# Side Chains at the Interface of a Minibinder and FlgN

A tyrosine was the only aromatic residue in the site considered here, a helical surface of the flagellar protein FlgN from Hyphomicrobiales. Charged, small polar and aliphatic side chains made up the rest. Its partner was a 92-residue minibinder.

Target sequence: MASIFGFRSRDPARDKQTDLARFDRLAKLLDQITAEIAAEKTGLEARYRSKSTNAAFLVESMENGSASARKLSEVGELTKSILNCEQRIAELVRQTSRMKELRHSLDAIVGEDGRSSDSHGEYVKPAGRFG

Starting binder sequence: NKQQILKLLMAMFRPPYAINLQAAEERGEDEDEEEVEEAKEKIKELKEKIKGKSPLKRMKMIATLANENKHLTVEQVDELKDLFEEAAKEAQ

The two are predicted to dock like this:
Amino acid sequence: MASIFGFRSRDPARDKQTDLARFDRLAKLLDQITAEIAAEKTGLEARYRSKSTNAAFLVESMENGSASARKLSEVGELTKSILNCEQRIAELVRQTSRMKELRHSLDAIVGEDGRSSDSHGEYVKPAGRFG
Amino acid sequence: NKQQILKLLMAMFRPPYAINLQAAEERGEDEDEEEVEEAKEKIKELKEKIKGKSPLKRMKMIATLANENKHLTVEQVDELKDLFEEAAKEAQ
């Protein structure tokens, strides 16, 4: 009997599960990227705090009358290094915000499919009517 | 010289400020009451310790506290910013 017809019936519940699985893959990828951004930001924040500690020591050394051309050069280099870290951290914050926006949009798409069952009330099963 | 030191002190403060502000906004109502109270006492002590200090020394002390503390509220972060900006204005 089944071999004669050779065709598989379309199962709306299985189709919905397939669709949700695709959205789930995207959600997991967004979460993974967000975690990677957060890990880089955490590492940069630790480096930045270390550089700020070094800056405090350098300033204290110069306050105690140890100013020199070498120390002024170190001030410039450390300032540049700190500002570079700041710039990258700011970029990662913006990227995190964008990932949150994408995640929110994805959640809204999944929620619309769950809320608007009446808008799908005109779903037509493939039962040979198209033939 | 003084301008280079000012730039370094500004650089020392801006990231702890930004990092702490973002963290405080993300925590919202999940703030640890004990840690908030501890930070409040540290800021009170800072305010006493900076009295009579030079503007540059005050900037350094404020930036150091912001850098060493991770659990500041939005209000506490703004308070440190105000103190820092006041000292920076006097240094100029």

All structures were predicted, and every change in binding was computed from them rather than measured. Each design made one replacement in the parent sequence, meaning the best binder up to that point, and a replacement was carried forward only where stated.

## The target's aliphatic patch around A55 and V59

The first design made the replacement L8M in binder helix 1, where leucine lay against target A55, V75, L78 and T79. Predicted affinity was compromised. Methionine kept three of these partners but lost T79, which suggested that a branched side chain filled this patch better than a flexible, unbranched one.

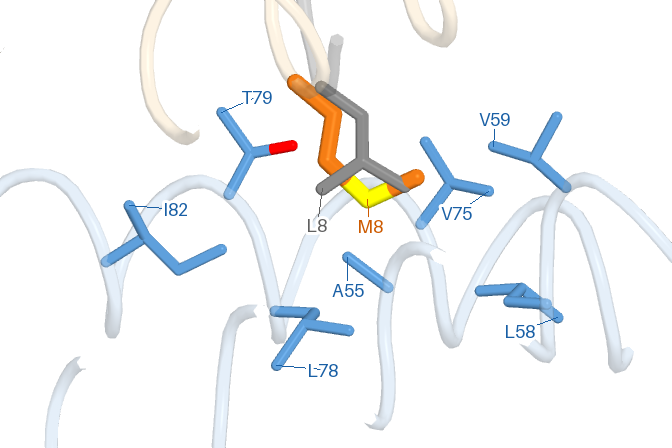
L8M is shown with the old side chain in gray, the new one in orange and target residues, including A55, V75, L78 and T79, in blue. The close-ups each come from a single predicted structure, whose polar contacts are dashed; the description keeps to bonds found in a majority of the models.

In binder helix 3, K60A shortened a lysine that rested on target A56 and V59. When binding was modelled, the result was parity with the parent sequence. Alanine made no lasting contact, while binder K7, M12 and P16 gained contacts elsewhere. Either the lysine had contributed little or those gains made up for it.

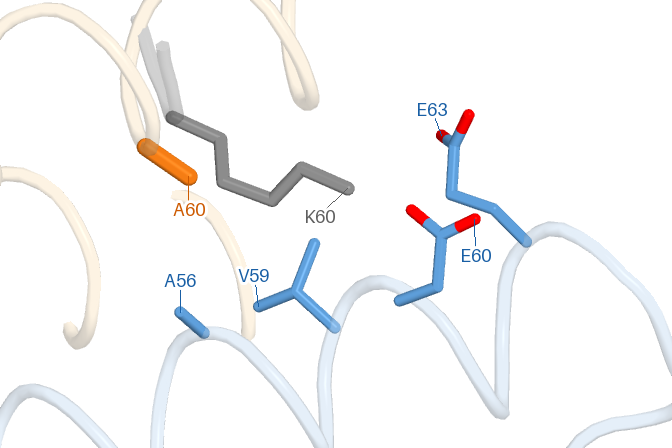
K60A is shown with target A56, V59, E60 and E63.

K60H exchanged the same lysine, with its contacts to target A56 and V59, for histidine. Relative to the parent sequence, this design was predicted to bind worse. The modelled placement was too uncertain for contacts to be assigned, so the loss had no clear structural explanation.

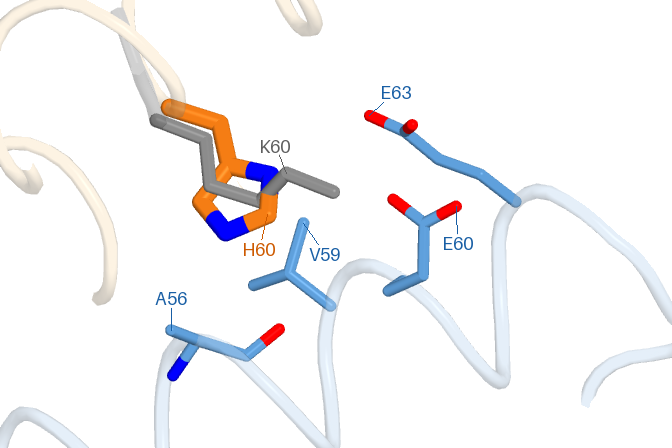
K60H is shown with target A56, V59, E60 and E63.

L9F put an aromatic ring in place of a helix 1 leucine that touched target V59. Of the two sequences, the parent was the better predicted binder. Phenylalanine still met V59, but despite some gains nearby, binder I5, M12 and K60 lost their contacts with target M62, A56 and V59, respectively. The larger ring may have pushed its neighbors off the surface.

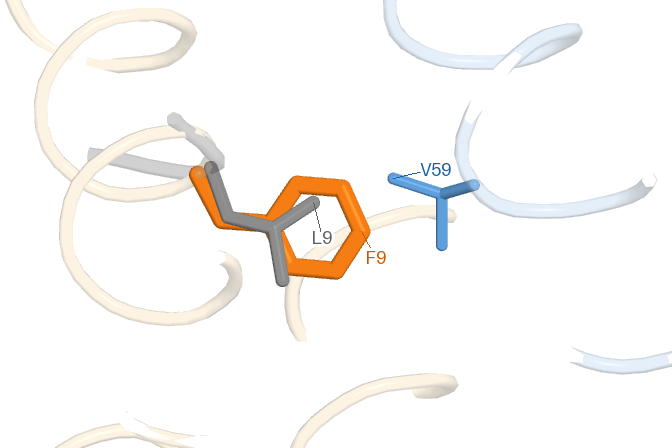
L9F is shown beside target V59.

K60N placed asparagine where the binder's lysine lay across target A56 and V59. The replacement was computed to enhance affinity, and it entered the parent sequence. Asparagine kept both contacts and added a hydrogen bond to the backbone of A56, while binder K57 formed a salt bridge with target E60. The short amide apparently had the right reach to pack and hydrogen-bond at once.

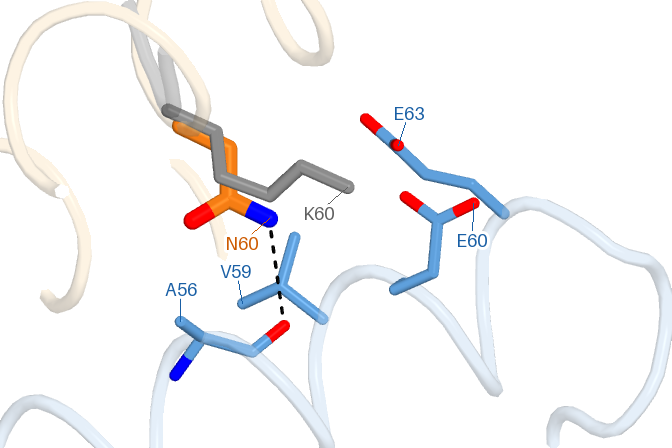
K60N is shown with target A56, V59, E60 and E63.

## The binder's N-terminus and helix 1

P15G removed a binder proline that contacted target Y48 and E86. Predicted binding improved, and the glycine was carried forward. Its backbone formed a hydrogen bond to Y48, and further bonds joined binder N20 to target R49 and binder N67 to target T53, although the K57 salt bridge and some other contacts were lost. Proline restricts the backbone and lacks an amide hydrogen, so its removal may have let this segment settle more favorably against the tyrosine.

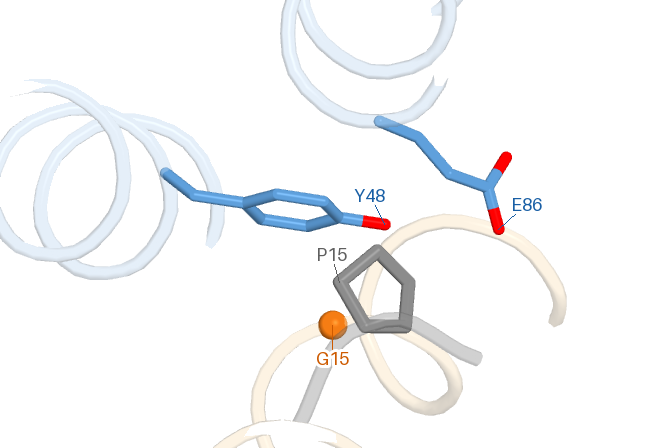
P15G is shown with target Y48 and E86.

N1S changed the binder's first residue, a loop asparagine lying against target L72. Predicted affinity was essentially unaltered. Serine only grazed L72, and the salt bridge from binder K57 to target E60 returned. Chain ends are often mobile, which may explain why this contact seemed to matter little.

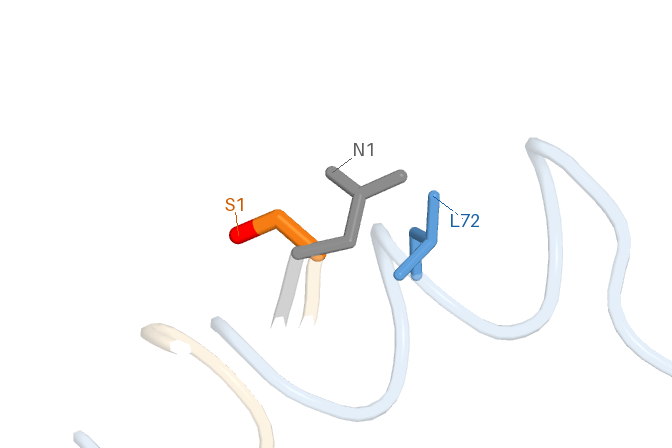
N1S is shown beside target L72.

M12Y replaced a helix 1 methionine that packed against target A55 and A56 and bonded to S52 through its backbone. Modelling showed a large loss of binding relative to the parent sequence. Tyrosine touched all three residues, but binder A11 and P16 lost their contacts with target Y48, and binder K7 left target T79. A rigid ring probably could not fit so close to the target helix without displacing the surrounding binder residues.

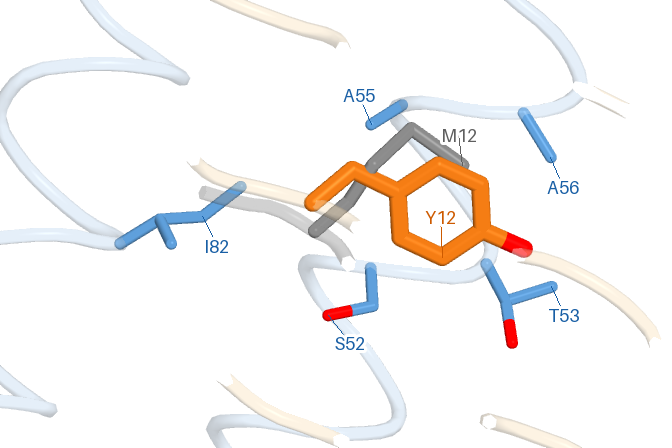
M12Y is shown with target S52, T53, A55, A56 and I82.

G15Y introduced tyrosine at the binder glycine whose backbone bonded to target Y48. This design was expected to bind about as well as the parent sequence. The new side chain lay against target Y48, E86 and I89 and hydrogen-bonded to E45, but binder I19, N20 and Q22 lost contacts with target E45, R49 and K41, respectively. Gains and losses appeared to cancel, so a well-connected side chain did not amount to a better interface.

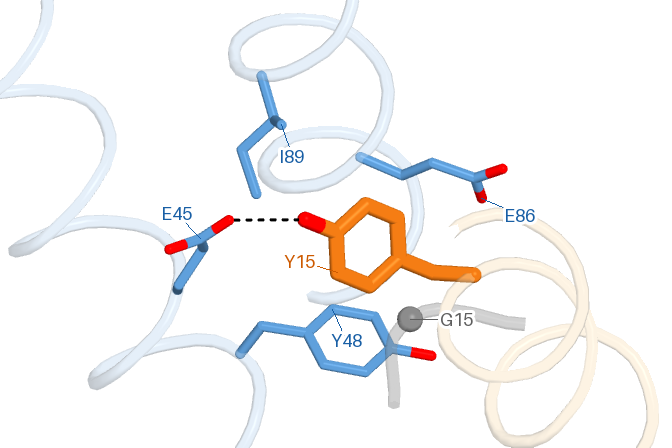
G15Y is shown with target E45, Y48, E86 and I89.

## Target R49 and the aliphatic patch

N67D put a negative charge into binder helix 3. The original asparagine packed against target R49, shared hydrogen bonds with it involving the backbone of each, and also bonded to T53. Of the two sequences, the calculation favored the parent. Aspartate formed a salt bridge with R49 in place of that network, and binder K70 came close to the like-charged arginine. A carboxylate cannot donate hydrogen bonds as an amide does, and the charge pair was probably too little compensation.

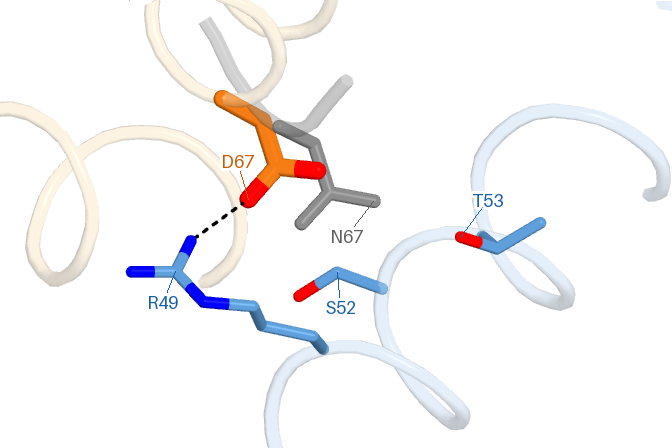
N67D is shown with target R49, S52 and T53.

L8I exchanged the binder leucine on target A55, V75, L78 and T79 for its isomer. The replacement was predicted to preserve affinity. Isoleucine retained all four partners, including the T79 contact that methionine had lost. The patch seemed to accept a branched hydrophobic residue of this size wherever the branch fell.

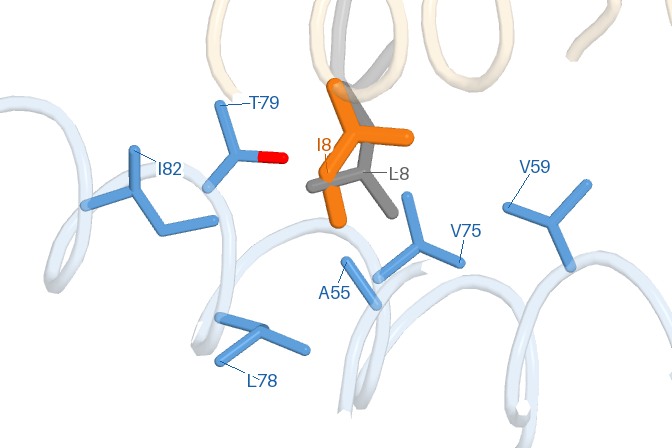
L8I is shown with target residues including A55, V75, L78 and T79.

N60S shortened the binder asparagine that touched target A56 and V59 and bonded to the A56 backbone. Modelled binding was impaired. Serine made only glancing contact with A56, and several hydrogen bonds to target R49 and K41 also disappeared. Polarity alone seemed insufficient here, presumably because serine could not reach as far as the amide.

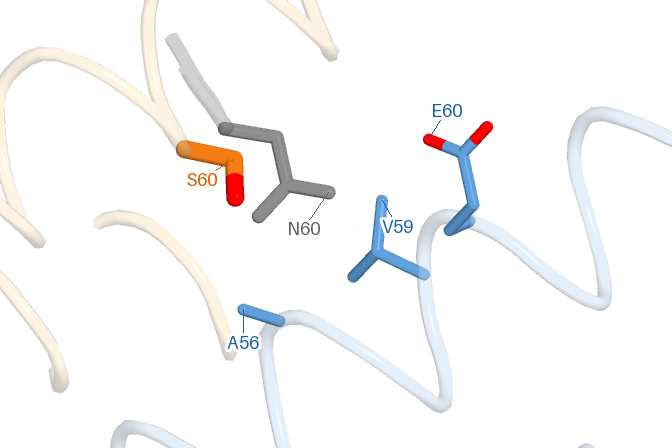
N60S is shown with target A56, V59 and E60.

L8G removed the binder side chain that lay among target A55, V75, L78 and T79. The computed result was a large loss of binding relative to the parent sequence. Glycine scarcely reached T79, and neighboring binder L9 lost its hold on target V59. The likely cause was the loss of buried nonpolar surface, perhaps compounded by the tendency of glycine to destabilize helices.

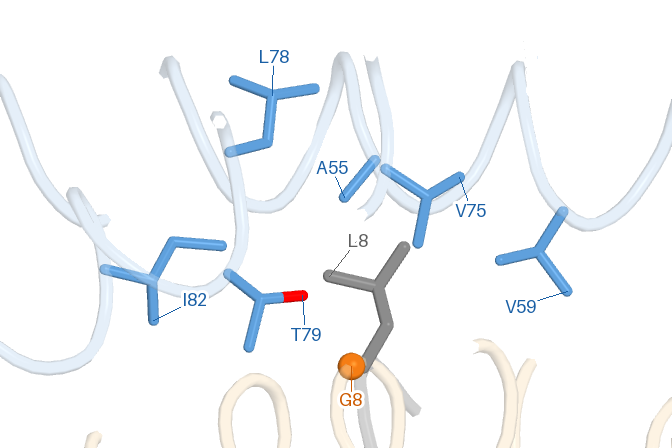
L8G is shown with target residues including A55, V59, V75, L78 and T79.

N67Y put a ring in place of the binder asparagine that hydrogen-bonded to target R49 and T53. Relative to the parent sequence, it was expected to bind worse. Tyrosine rested on target S52 and T53 without making those bonds, and binder K70 again approached the positive charge of R49. Two quite different replacements had thus removed the same network, which pointed to the amide's hydrogen bonds as the useful feature.

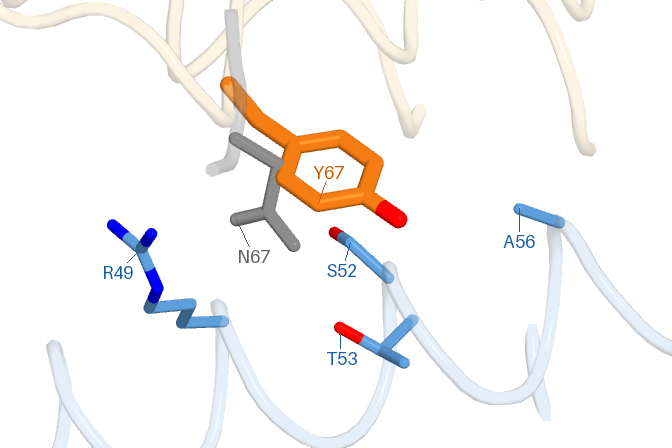
N67Y is shown with target R49, S52, T53 and A56.

## The target's E63 edge and the surface around S52

L56P placed proline early in binder helix 3, where leucine only brushed target E63. Neither this design nor the parent sequence emerged as the better predicted binder. Proline made the same marginal contact, and nothing else changed at the interface. The first turn of a helix often tolerates proline, which may account for the lack of a penalty.

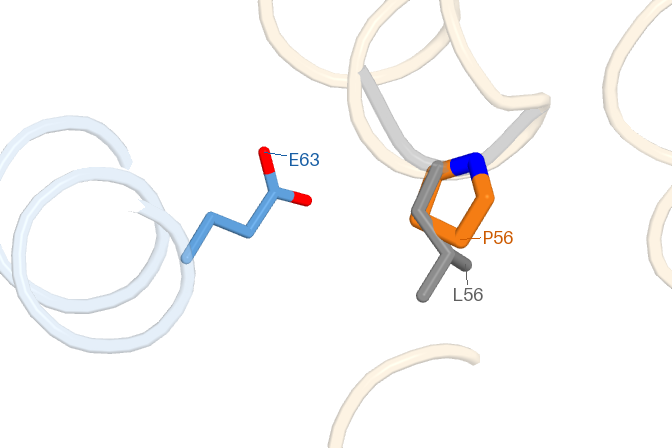
L56P is shown beside target E63.

P16L replaced a helix 1 proline that leaned on target Y48. The replacement was classed as affinity-enhancing in the prediction and joined the parent sequence. Leucine touched both Y48 and S52, binder M12 and I19 gained contacts with Y48, and binder A11 met target L83. Meanwhile M12 left target A55 and A56. The benefit could have come from the larger nonpolar side chain, from a backbone freed of proline, or from both.

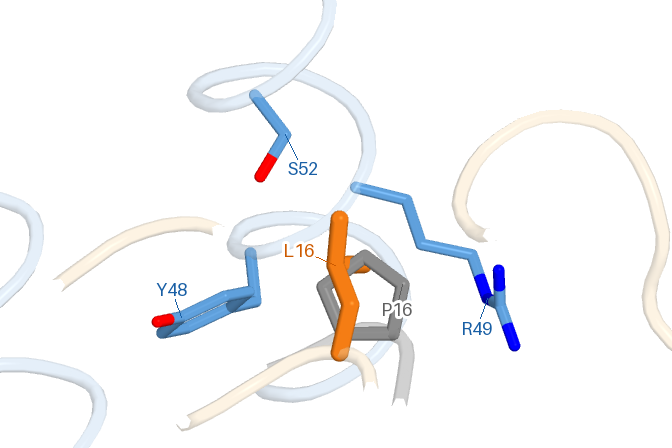
P16L is shown with target Y48, R49 and S52.

M12A trimmed the binder methionine, which now rested on target S52 and bonded to Y48 through its backbone. Predicted binding was preserved. Alanine only skimmed target Y48, S52 and I82, and binder L16 lost its contact with Y48, so the contacts did not readily explain the tolerance. At least with L16 present, the long side chain appeared dispensable, whereas added bulk had been costly in the earlier parent sequence.

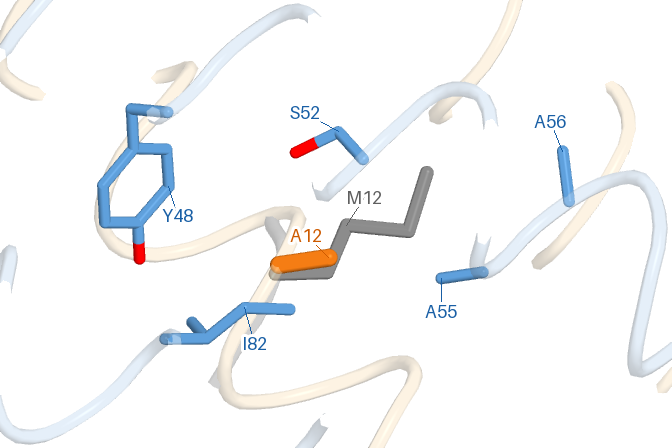
M12A is shown with target Y48, S52, A55, A56 and I82.

L56N put a polar side chain where the binder's leucine made faint contact with target E63. Computed affinity remained about the same. Asparagine packed against E63 and hydrogen-bonded to it, and binder K57 touched it too. At the edge of an interface such a bond competes with water, which probably left little net benefit.

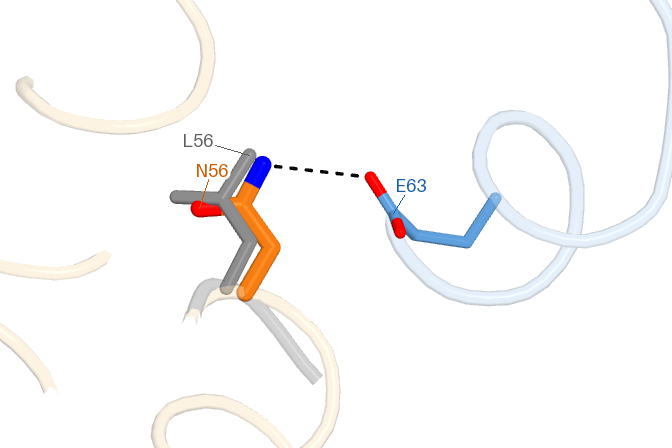
L56N is shown beside target E63.

## The interface as a whole

The best design combined K60N, P15G and P16L. It was predicted to bind far better than the starting sequence, and its interface was modelled with confidence.

Final binder sequence: NKQQILKLLMAMFRGLYAINLQAAEERGEDEDEEEVEEAKEKIKELKEKIKGKSPLKRMNMIATLANENKHLTVEQVDELKDLFEEAAKEAQ

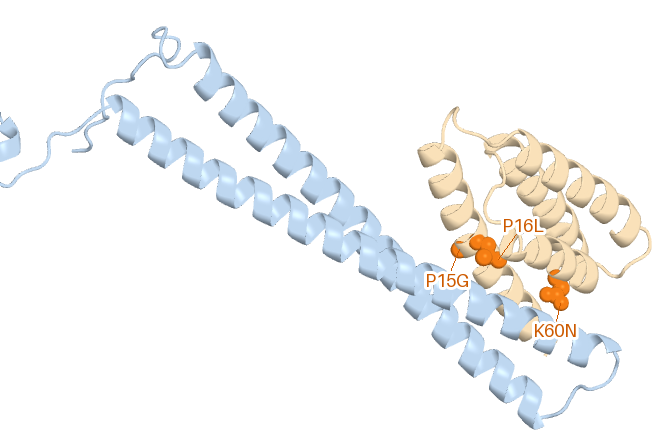
The final complex is shown with the target in pale blue, the binder in pale orange and the side chains that differ from the start as orange spheres.

On the target's aliphatic patch of A55, V75, L78 and T79, the predictions favored a branched hydrophobic residue, leucine or isoleucine, at binder position 8. Around target Y48 they preferred glycine at binder position 15 and leucine at 16 to the two prolines, with tyrosine at 15 doing about as well as glycine. In helix 3 they favored asparagine twice: at position 60, where it reached the backbone of target A56, and at position 67, where it bonded to target R49 and T53. Binder positions 1 and 56 tolerated the replacements tried, and position 12 accepted alanine once L16 was in place.

The predictions argued against glycine or methionine at binder position 8, phenylalanine at 9, tyrosine at 12, histidine or serine at 60, and aspartate or tyrosine at 67. Overall, they favored a binder that met this FlgN surface with closely fitted aliphatic side chains and well-placed hydrogen bonds, and that kept bulky rings away from the target helix between S52 and V59.